Target, a putative endonuclease from Pasteurellaceae: MKYLTELGLPLIKPHFAQNIELGNTDLIAAKPWSVYLLHCSNQAFYCGISNQPEQRFKAHLAGKGAKFTRMHPPLEMRLVYQALSRAEASRLEAKIKRLSAAQKRSLWCKLAEYLSG

Starting minibinder: QSRESKFEEMLELILEILLGDSPESKKAIKKLYRLYEKFFKENLPSKEEKRLLKNLRKIAEDKEITKEEIKEALNIFHYFFFRFERIERKKKQ

Predicted starting complex, target first:
């Protein structure tokens, strides 16, 4: 499975095309960062950010990711949110990292629930 | 209230929608609807944005929120998140 972030979002033209407002259109398209969760072999969840999450997942699988995922190989990745700046992704990542293990598990399950349609 | 504070509030509400069960998700959807309703008082919405806001209002006012409605609300919030960020980026210029 490539990405779980195809949320079934409507094919509304990117916001730059629908309401062409000066100054923001191309800059919004340049917000490529996603926040993701990994379900790891020790049953824990690792949260990270990436502007190329598929390549990032492959790096985690190959043991070229974070120290945590080298010790506890990832089983699956799900995206939490996408189309963020790096700063925005980092702030959401920080909030997710402070979640309890039970909260991360709940989030993980809801991501599959909302994406499986 | 600062732009960073509004952005943090949106992220918290998105997490509440994702983490909560049906009653908690409904409360978060109502709060996020009110944020975008206020935003669109200051930033004239397009025809499509008016339609999306109306749909979000219907979801926020339902007695019970289904999984399909949560998915639709998240799609609408995702769209408006881009719109909010576009305005905030312009102000930084």
């Amino acid at each position: 499975m490539k990405y779980l972030t195809e949320l079934g979002l409507p094919l509304i033209k990117p916001h730059f095309a629908q309401n062409i407002e000066l100054g923001n259109t191309d800059l919004i398209a340049a917000k490529p960062w996603s926040v993701y969760l990994l379900h790891c072999s020790n049953q824990a969840f690792y949260c990270g950010i990436s502007n190329q999450p598929e390549q990032r997942f492959k790096a985690h699988l190959a043991g070229k990711g974070a120290k945590f995922t080298r010790m506890h190989p990832p089983l699956e990745m799900r995206l939490v949110y996408q189309a963020l700046s790096r700063a925005e992704a980092s702030r959401l990542e920080a909030k997710i990292k402070r979640l309890s293990a039970a909260q991360k598990r709940s989030l993980w399950c809801k991501l599959a629930e909302y994406l499986s349609g | 209230q600062s732009r960073e504070s509004k952005f943090e509030e949106m992220l918290e509400l998105i997490l509440e929608i994702l983490l909560g069960d049906s009653p908690e998700s409904k409360k978060a959807i109502k709060k996020l609807y009110r944020l975008y309703e206020k935003f669109f008082k200051e930033n004239l919405p397009s025809k499509e944005e008016k339609r999306l806001l109306k749909n979000l209002r219907k979801i926020a006012e339902d007695k019970e929120i289904t999984k399909e409605e949560i998915k639709e609300a998240l799609n609408i919030f995702h769209y408006f998140f881009f719109r909010f960020e576009r305005i905030e980026r312009k102000k930084k210029q």

The site is mostly helical, with a strand contributing Y81. Binder helix 1 lies against target Y81, L92, L99 and L107 and forms salt bridges with R91 and K95. Binder helix 4 runs from target Y114 past Y81 to L27 and K31.

Each mutant is made from, and compared with, the best design so far, called the template. All structures and effects described here are computed predictions, with no experiment behind them.

## Mutant 1: position 85

Changing E to S at position 85, in helix 4, is predicted to be harmless. The glutamate forms a salt bridge with target K31 but also sits near the like charge of target E88. Serine gives up both and touches target L27 as the pose shifts. The lost attraction and lost repulsion may roughly cancel. The template keeps E85.

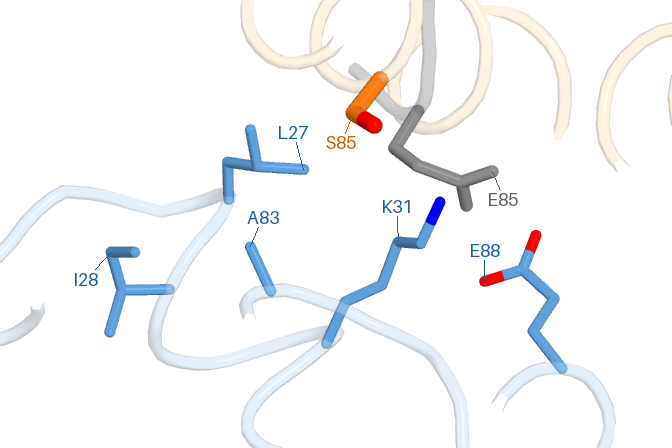
E to S at position 85 near target L27, K31 and E88, with the old side chain gray, the new one orange and target residues blue. In every panel, a dashed line is a polar contact in that particular model; the text follows the consensus of the predictions, so the two can differ.

## Mutant 2: position 11

With L to Q at position 11, in helix 1, the mutant outperforms the template in silico. Leucine packs against target L92 and K95. Glutamine still reaches L92 and, in a shifted pose, adds a hydrogen bond to target R91 and a backbone hydrogen bond to target Y81. These bonds plausibly outweigh losses elsewhere, including the salt bridge from binder E8 to target K95. Q11 enters the template.

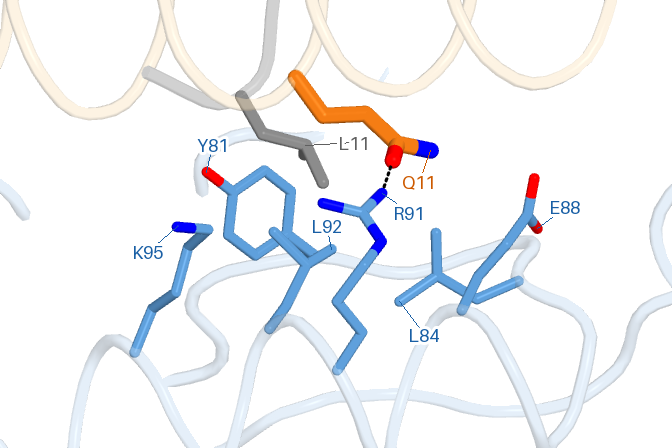
L to Q at position 11, among target Y81, R91, L92 and K95.

## Mutant 3: position 78

The edit H to R at position 78, in helix 4, is predicted to improve binding. Histidine rests on target L11 and I12, whereas arginine lies against target A17, and the binder repositions. No salt bridge appears, and this exchange of contacts does not clearly explain the gain. R78 is carried forward.

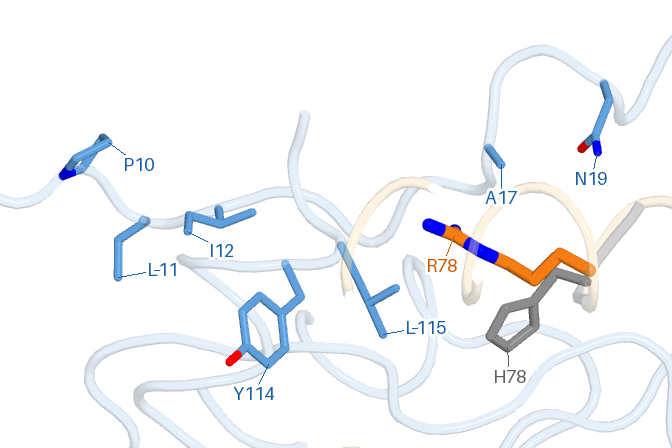
H to R at position 78, with target L11, I12 and A17.

## Mutant 4: position 20

G to E at position 20 is predicted to be very harmful, leaving no reliable binding pose. This glycine sits in the loop after helix 1, where its backbone hydrogen-bonds to target K110. A glutamate might seem a natural partner for lysine, but glycine can adopt backbone angles that other residues resist, and the loop may depend on them. G20 stays.

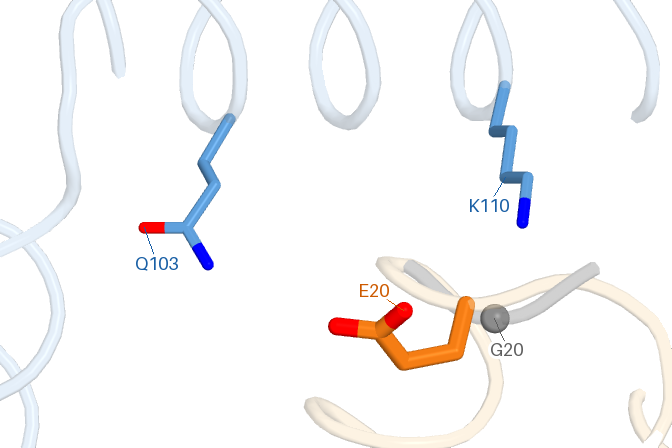
G to E at position 20, beside target Q103 and K110.

## Mutant 5: position 82

Changing F to N at position 82, in helix 4, is predicted to impair binding. The ring spans target N24, L27 and A83, while asparagine reaches only L27 and the pose moves. A small polar side chain probably covers this largely nonpolar patch too poorly. The template retains F82.

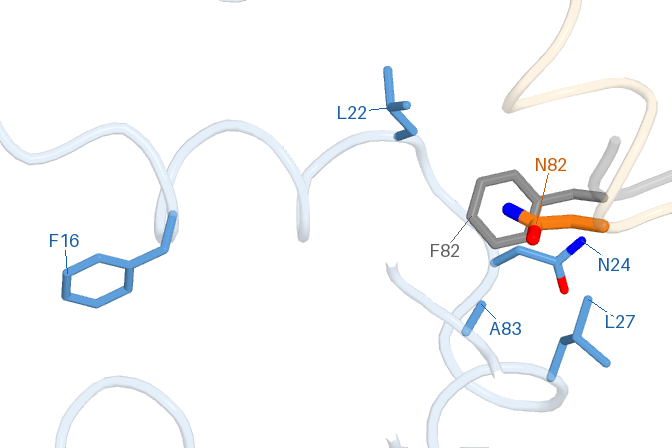
F to N at position 82, facing target N24, L27 and A83.

## Mutant 6: position 18

With L to F at position 18, near the end of helix 1, the mutant underperforms badly in silico. Leucine packs against target L107, and its backbone hydrogen-bonds to target K110. With phenylalanine, no trustworthy pose emerges, so there are no new contacts to inspect. The rigid ring may be a poor fit for this space. L18 remains.

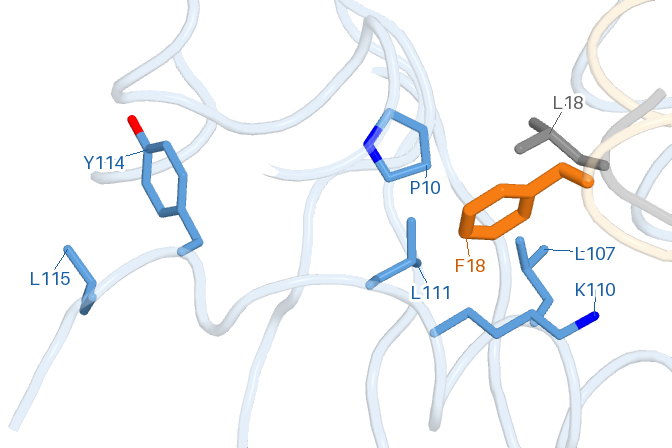
L to F at position 18, near target L107, K110, L111 and Y114.

## Mutant 7: position 11

The edit Q to F at position 11 is predicted to be harmful. Phenylalanine preserves the backbone hydrogen bond to target Y81 and the contact with target L92, and it adds packing against Y81 in an altered pose. Both leucine and phenylalanine thus trail glutamine, which suggests that a polar tip near target R91 is worth more than hydrophobic bulk. Q11 is kept.

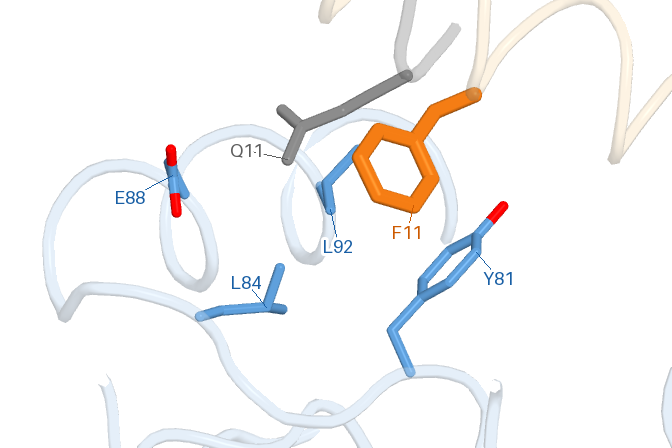
Q to F at position 11, with target Y81, L84, E88 and L92.

## Mutant 8: position 7

F to T at position 7, early in helix 1, is predicted to be helpful. In the current template the ring lies against target E88, which threonine only grazes. Elsewhere, binder R86 gains contact with target G23. A large nonpolar ring is an indifferent partner for a carboxylate, and removing it may let the binder settle better. T7 joins Q11 and R78 in the template.

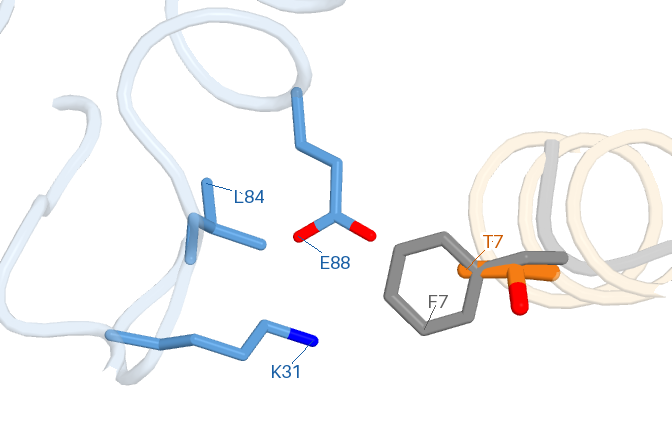
F to T at position 7, near target K31, L84 and E88.

## Mutant 9: position 75

Changing N to A at position 75, in helix 4, makes no appreciable difference in silico. Asparagine only brushes target H15, and alanine has no lasting contact with the target. Although the pose shifts, this side chain seems to contribute little. The template is unchanged.

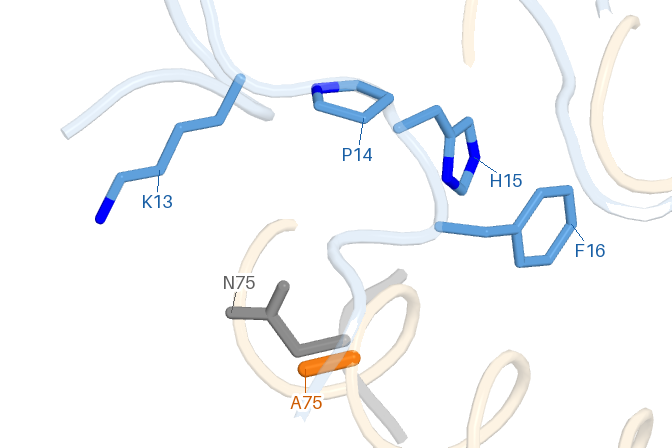
N to A at position 75, near target P14, H15 and F16.

## Mutant 10: position 71

The edit K to L at position 71, in helix 4, is predicted to impair binding. Lysine lies against target Y114, as its long aliphatic stem allows. Leucine makes no consistent target contact, the pose changes, and binder L74 loses its contact with target L115. Reach appears to matter more here than hydrophobicity. K71 stays.

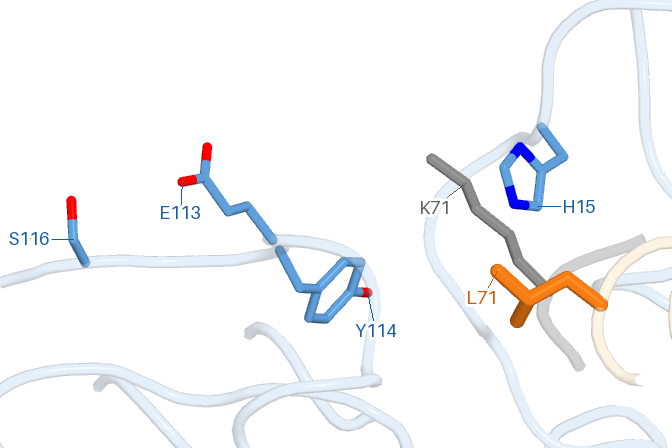
K to L at position 71, beside target E113 and Y114.

## Mutant 11: position 18

With L to F at position 18, now on the template containing T7, the mutant underperforms in silico. This time a pose is obtained. The ring keeps leucine's contact with target L107 and the backbone hydrogen bond to K110, and also packs against target K110, L111 and Y114. Those additions do not explain the decline, though crowding is a possibility. More contacts need not mean a better design, and L18 is retained.

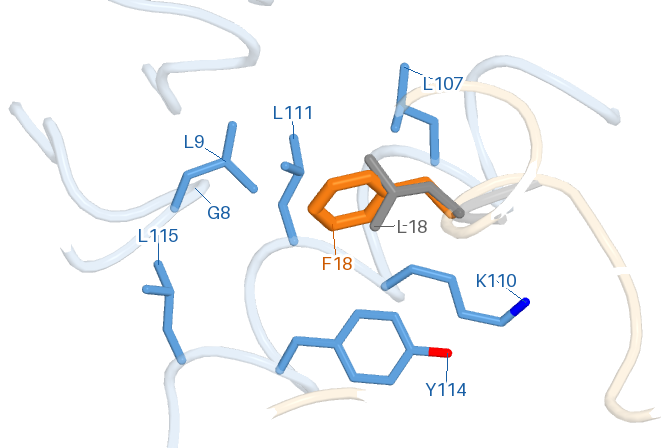
L to F at position 18, among target L107, K110, L111, Y114 and L115.

## Mutant 12: position 8

E to D at position 8, in helix 1, is predicted to impair binding severely. Glutamate both packs against target R91 and forms a salt bridge with it. Aspartate, one methylene shorter, keeps only the bridge. Binder Q11 also loses its hydrogen bonds to target Y81 and R91, and binder E12 its bridge to R91. Some packing appears elsewhere but does not compensate. The length of E8 seems to organize this polar network, and E8 stays.

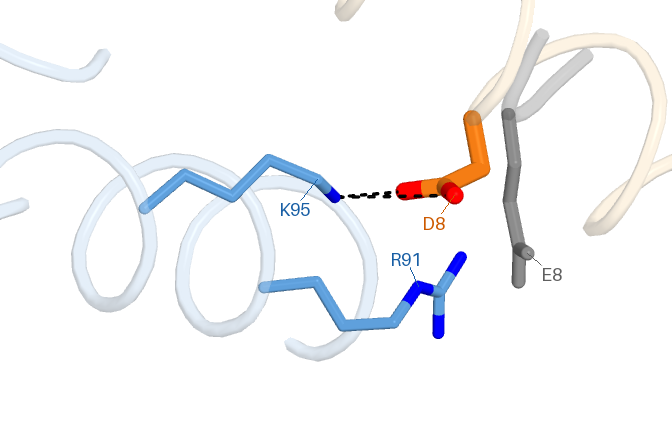
E to D at position 8, with target R91 and K95.

## Mutant 13: position 46

The edit S to T at position 46 is predicted to be harmless. Neither residue makes sustained contact with the target from this binder loop, so an extra methyl group presumably has little to affect. The template keeps S46.

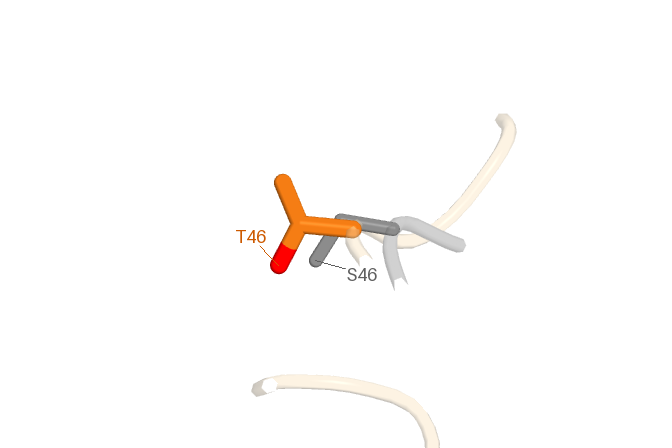
S to T at position 46, with no target residue close enough to draw.

## Mutant 14: position 74

Changing L to R at position 74, in helix 4, is predicted to be highly harmful. Leucine nestles against target Y114 and L115, whereas the arginine mutant yields no dependable pose. Burying a long, charged side chain against these hydrophobic residues is likely to be costly. L74 remains.

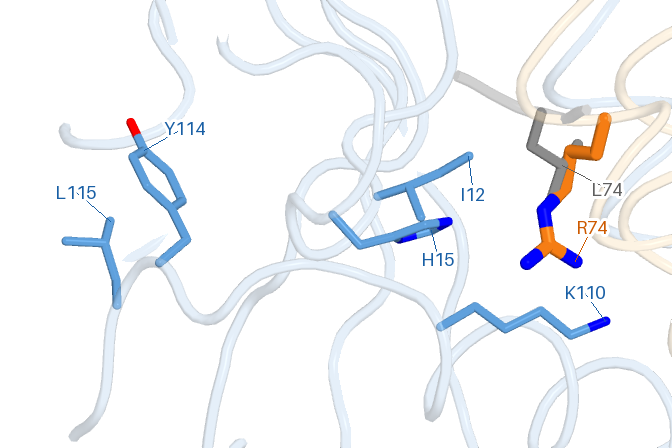
L to R at position 74, near target K110, Y114 and L115.

## Mutant 15: position 78

With R to Y at position 78, the mutant performs about as well as the template in silico. Arginine by now makes only glancing contact with target Q82 and L115. Tyrosine packs against L115 and hydrogen-bonds to the backbone of target V80, while binder F82 picks up target I20. These contacts bring no net benefit, so the position apparently accepts quite different side chains. R78 is kept.

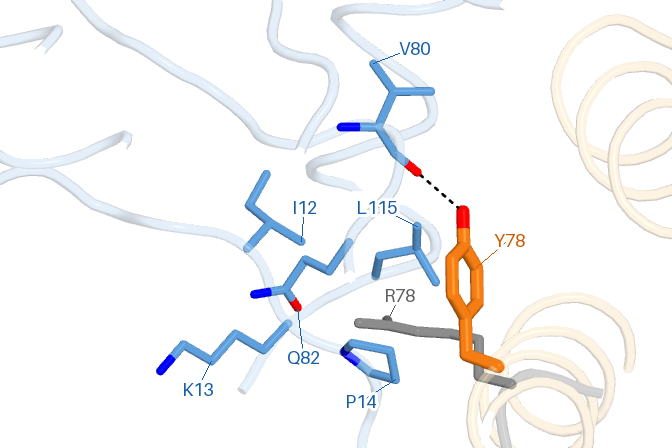
R to Y at position 78, with target V80, Q82 and L115.

## Mutant 16: position 18

L to H at position 18 is predicted to impair binding greatly. Leucine's packing on target L107 and backbone bond to target K110 give way to a complex with no credible pose. Histidine is polar, but nonpolar phenylalanine also falls short, so the shared problem may be a flat, rigid ring where a branched aliphatic side chain fits. The template retains L18.

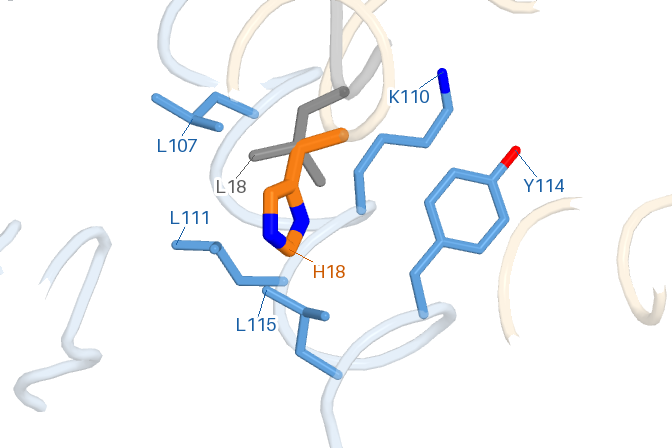
L to H at position 18, with the mutant laid onto the template's pose beside target L107, K110, L111 and Y114.

## Mutant 17: position 70

With I to Q at position 70, in helix 4, the mutant underperforms by a wide margin in silico. Isoleucine packs against target Y114, while glutamine merely skims target K110. As the pose shifts, binder I14, L74 and F82 lose contact with target Y81, L115 and N24, respectively, and binder R3 approaches the like charge of target K31. I70 appears to be a hydrophobic anchor that holds distant contacts in register, and it stays.

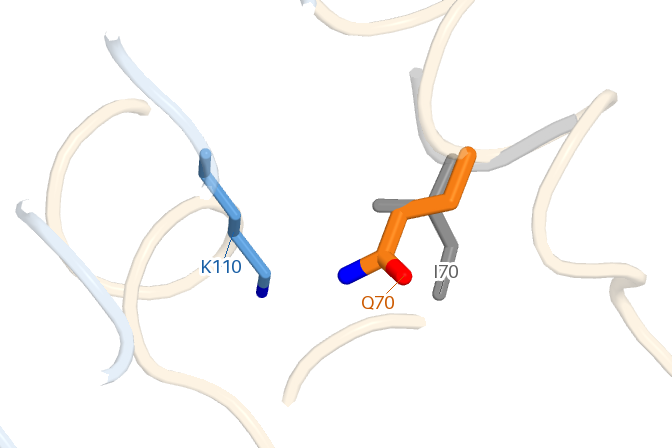
I to Q at position 70, with the old binder laid onto the new pose near target K110.

## Mutant 18: position 12

The edit E to D at position 12, in helix 1, is predicted to improve binding. Glutamate forms salt bridges with target R91 and K95. Aspartate keeps the bridge to R91 and still packs against K95, while binder E8 gains a backbone hydrogen bond to R91. The shorter side chain may draw the network more snugly around this arginine. The same substitution thus has opposite predicted effects at positions 8 and 12, one helical turn apart. D12 enters the template.

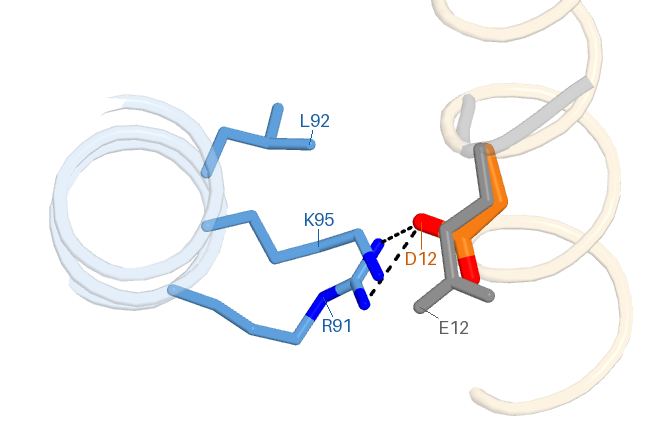
E to D at position 12, with target R91, L92 and K95.

## The final design

The best design combines F to T at position 7, L to Q at position 11, E to D at position 12 and H to R at position 78. It far outperforms the starting binder in silico, and its interface is modelled with confidence.

Final minibinder: QSRESKTEEMQDLILEILLGDSPESKKAIKKLYRLYEKFFKENLPSKEEKRLLKNLRKIAEDKEITKEEIKEALNIFRYFFFRFERIERKKKQ

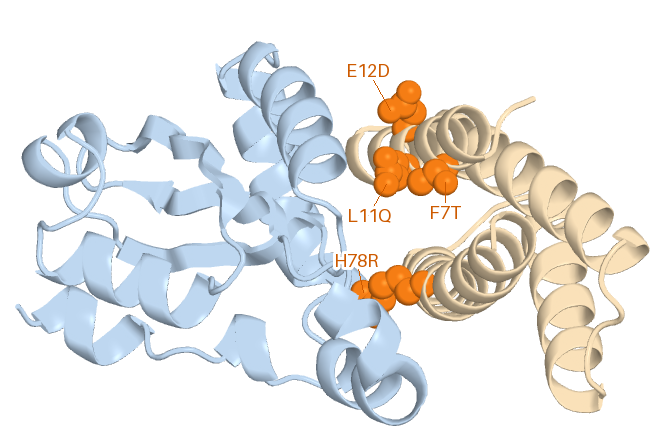
The whole final complex, with the target pale blue, the binder pale orange and side chains that differ from the start shown as orange spheres.

## What this target wants

The predictions favor a precisely spaced polar group of residues around target R91: glutamate at binder position 8, glutamine at 11 and aspartate at 12. Nearby, threonine is preferred to phenylalanine at 7.

They also favor aliphatic anchors, with binder L18 against target L107 and binder I70 and L74 against target Y114. Glycine at 20 preserves a backbone bond to target K110, the long lysine at 71 reaches Y114, and phenylalanine at 82 covers target N24, L27 and A83. Binder I14, L15, L19, K67 and R86 also contact the target in the final model, but no mutant tests them. Binder positions 46, 75 and 85 tolerate the edits tried, and at 78 arginine is preferred to histidine, with tyrosine comparable to arginine.

The models argue against shortening binder E8 or K71, placing rings at 11 or 18, replacing G20 with glutamate, and putting polar or charged side chains at 70, 74 or 82.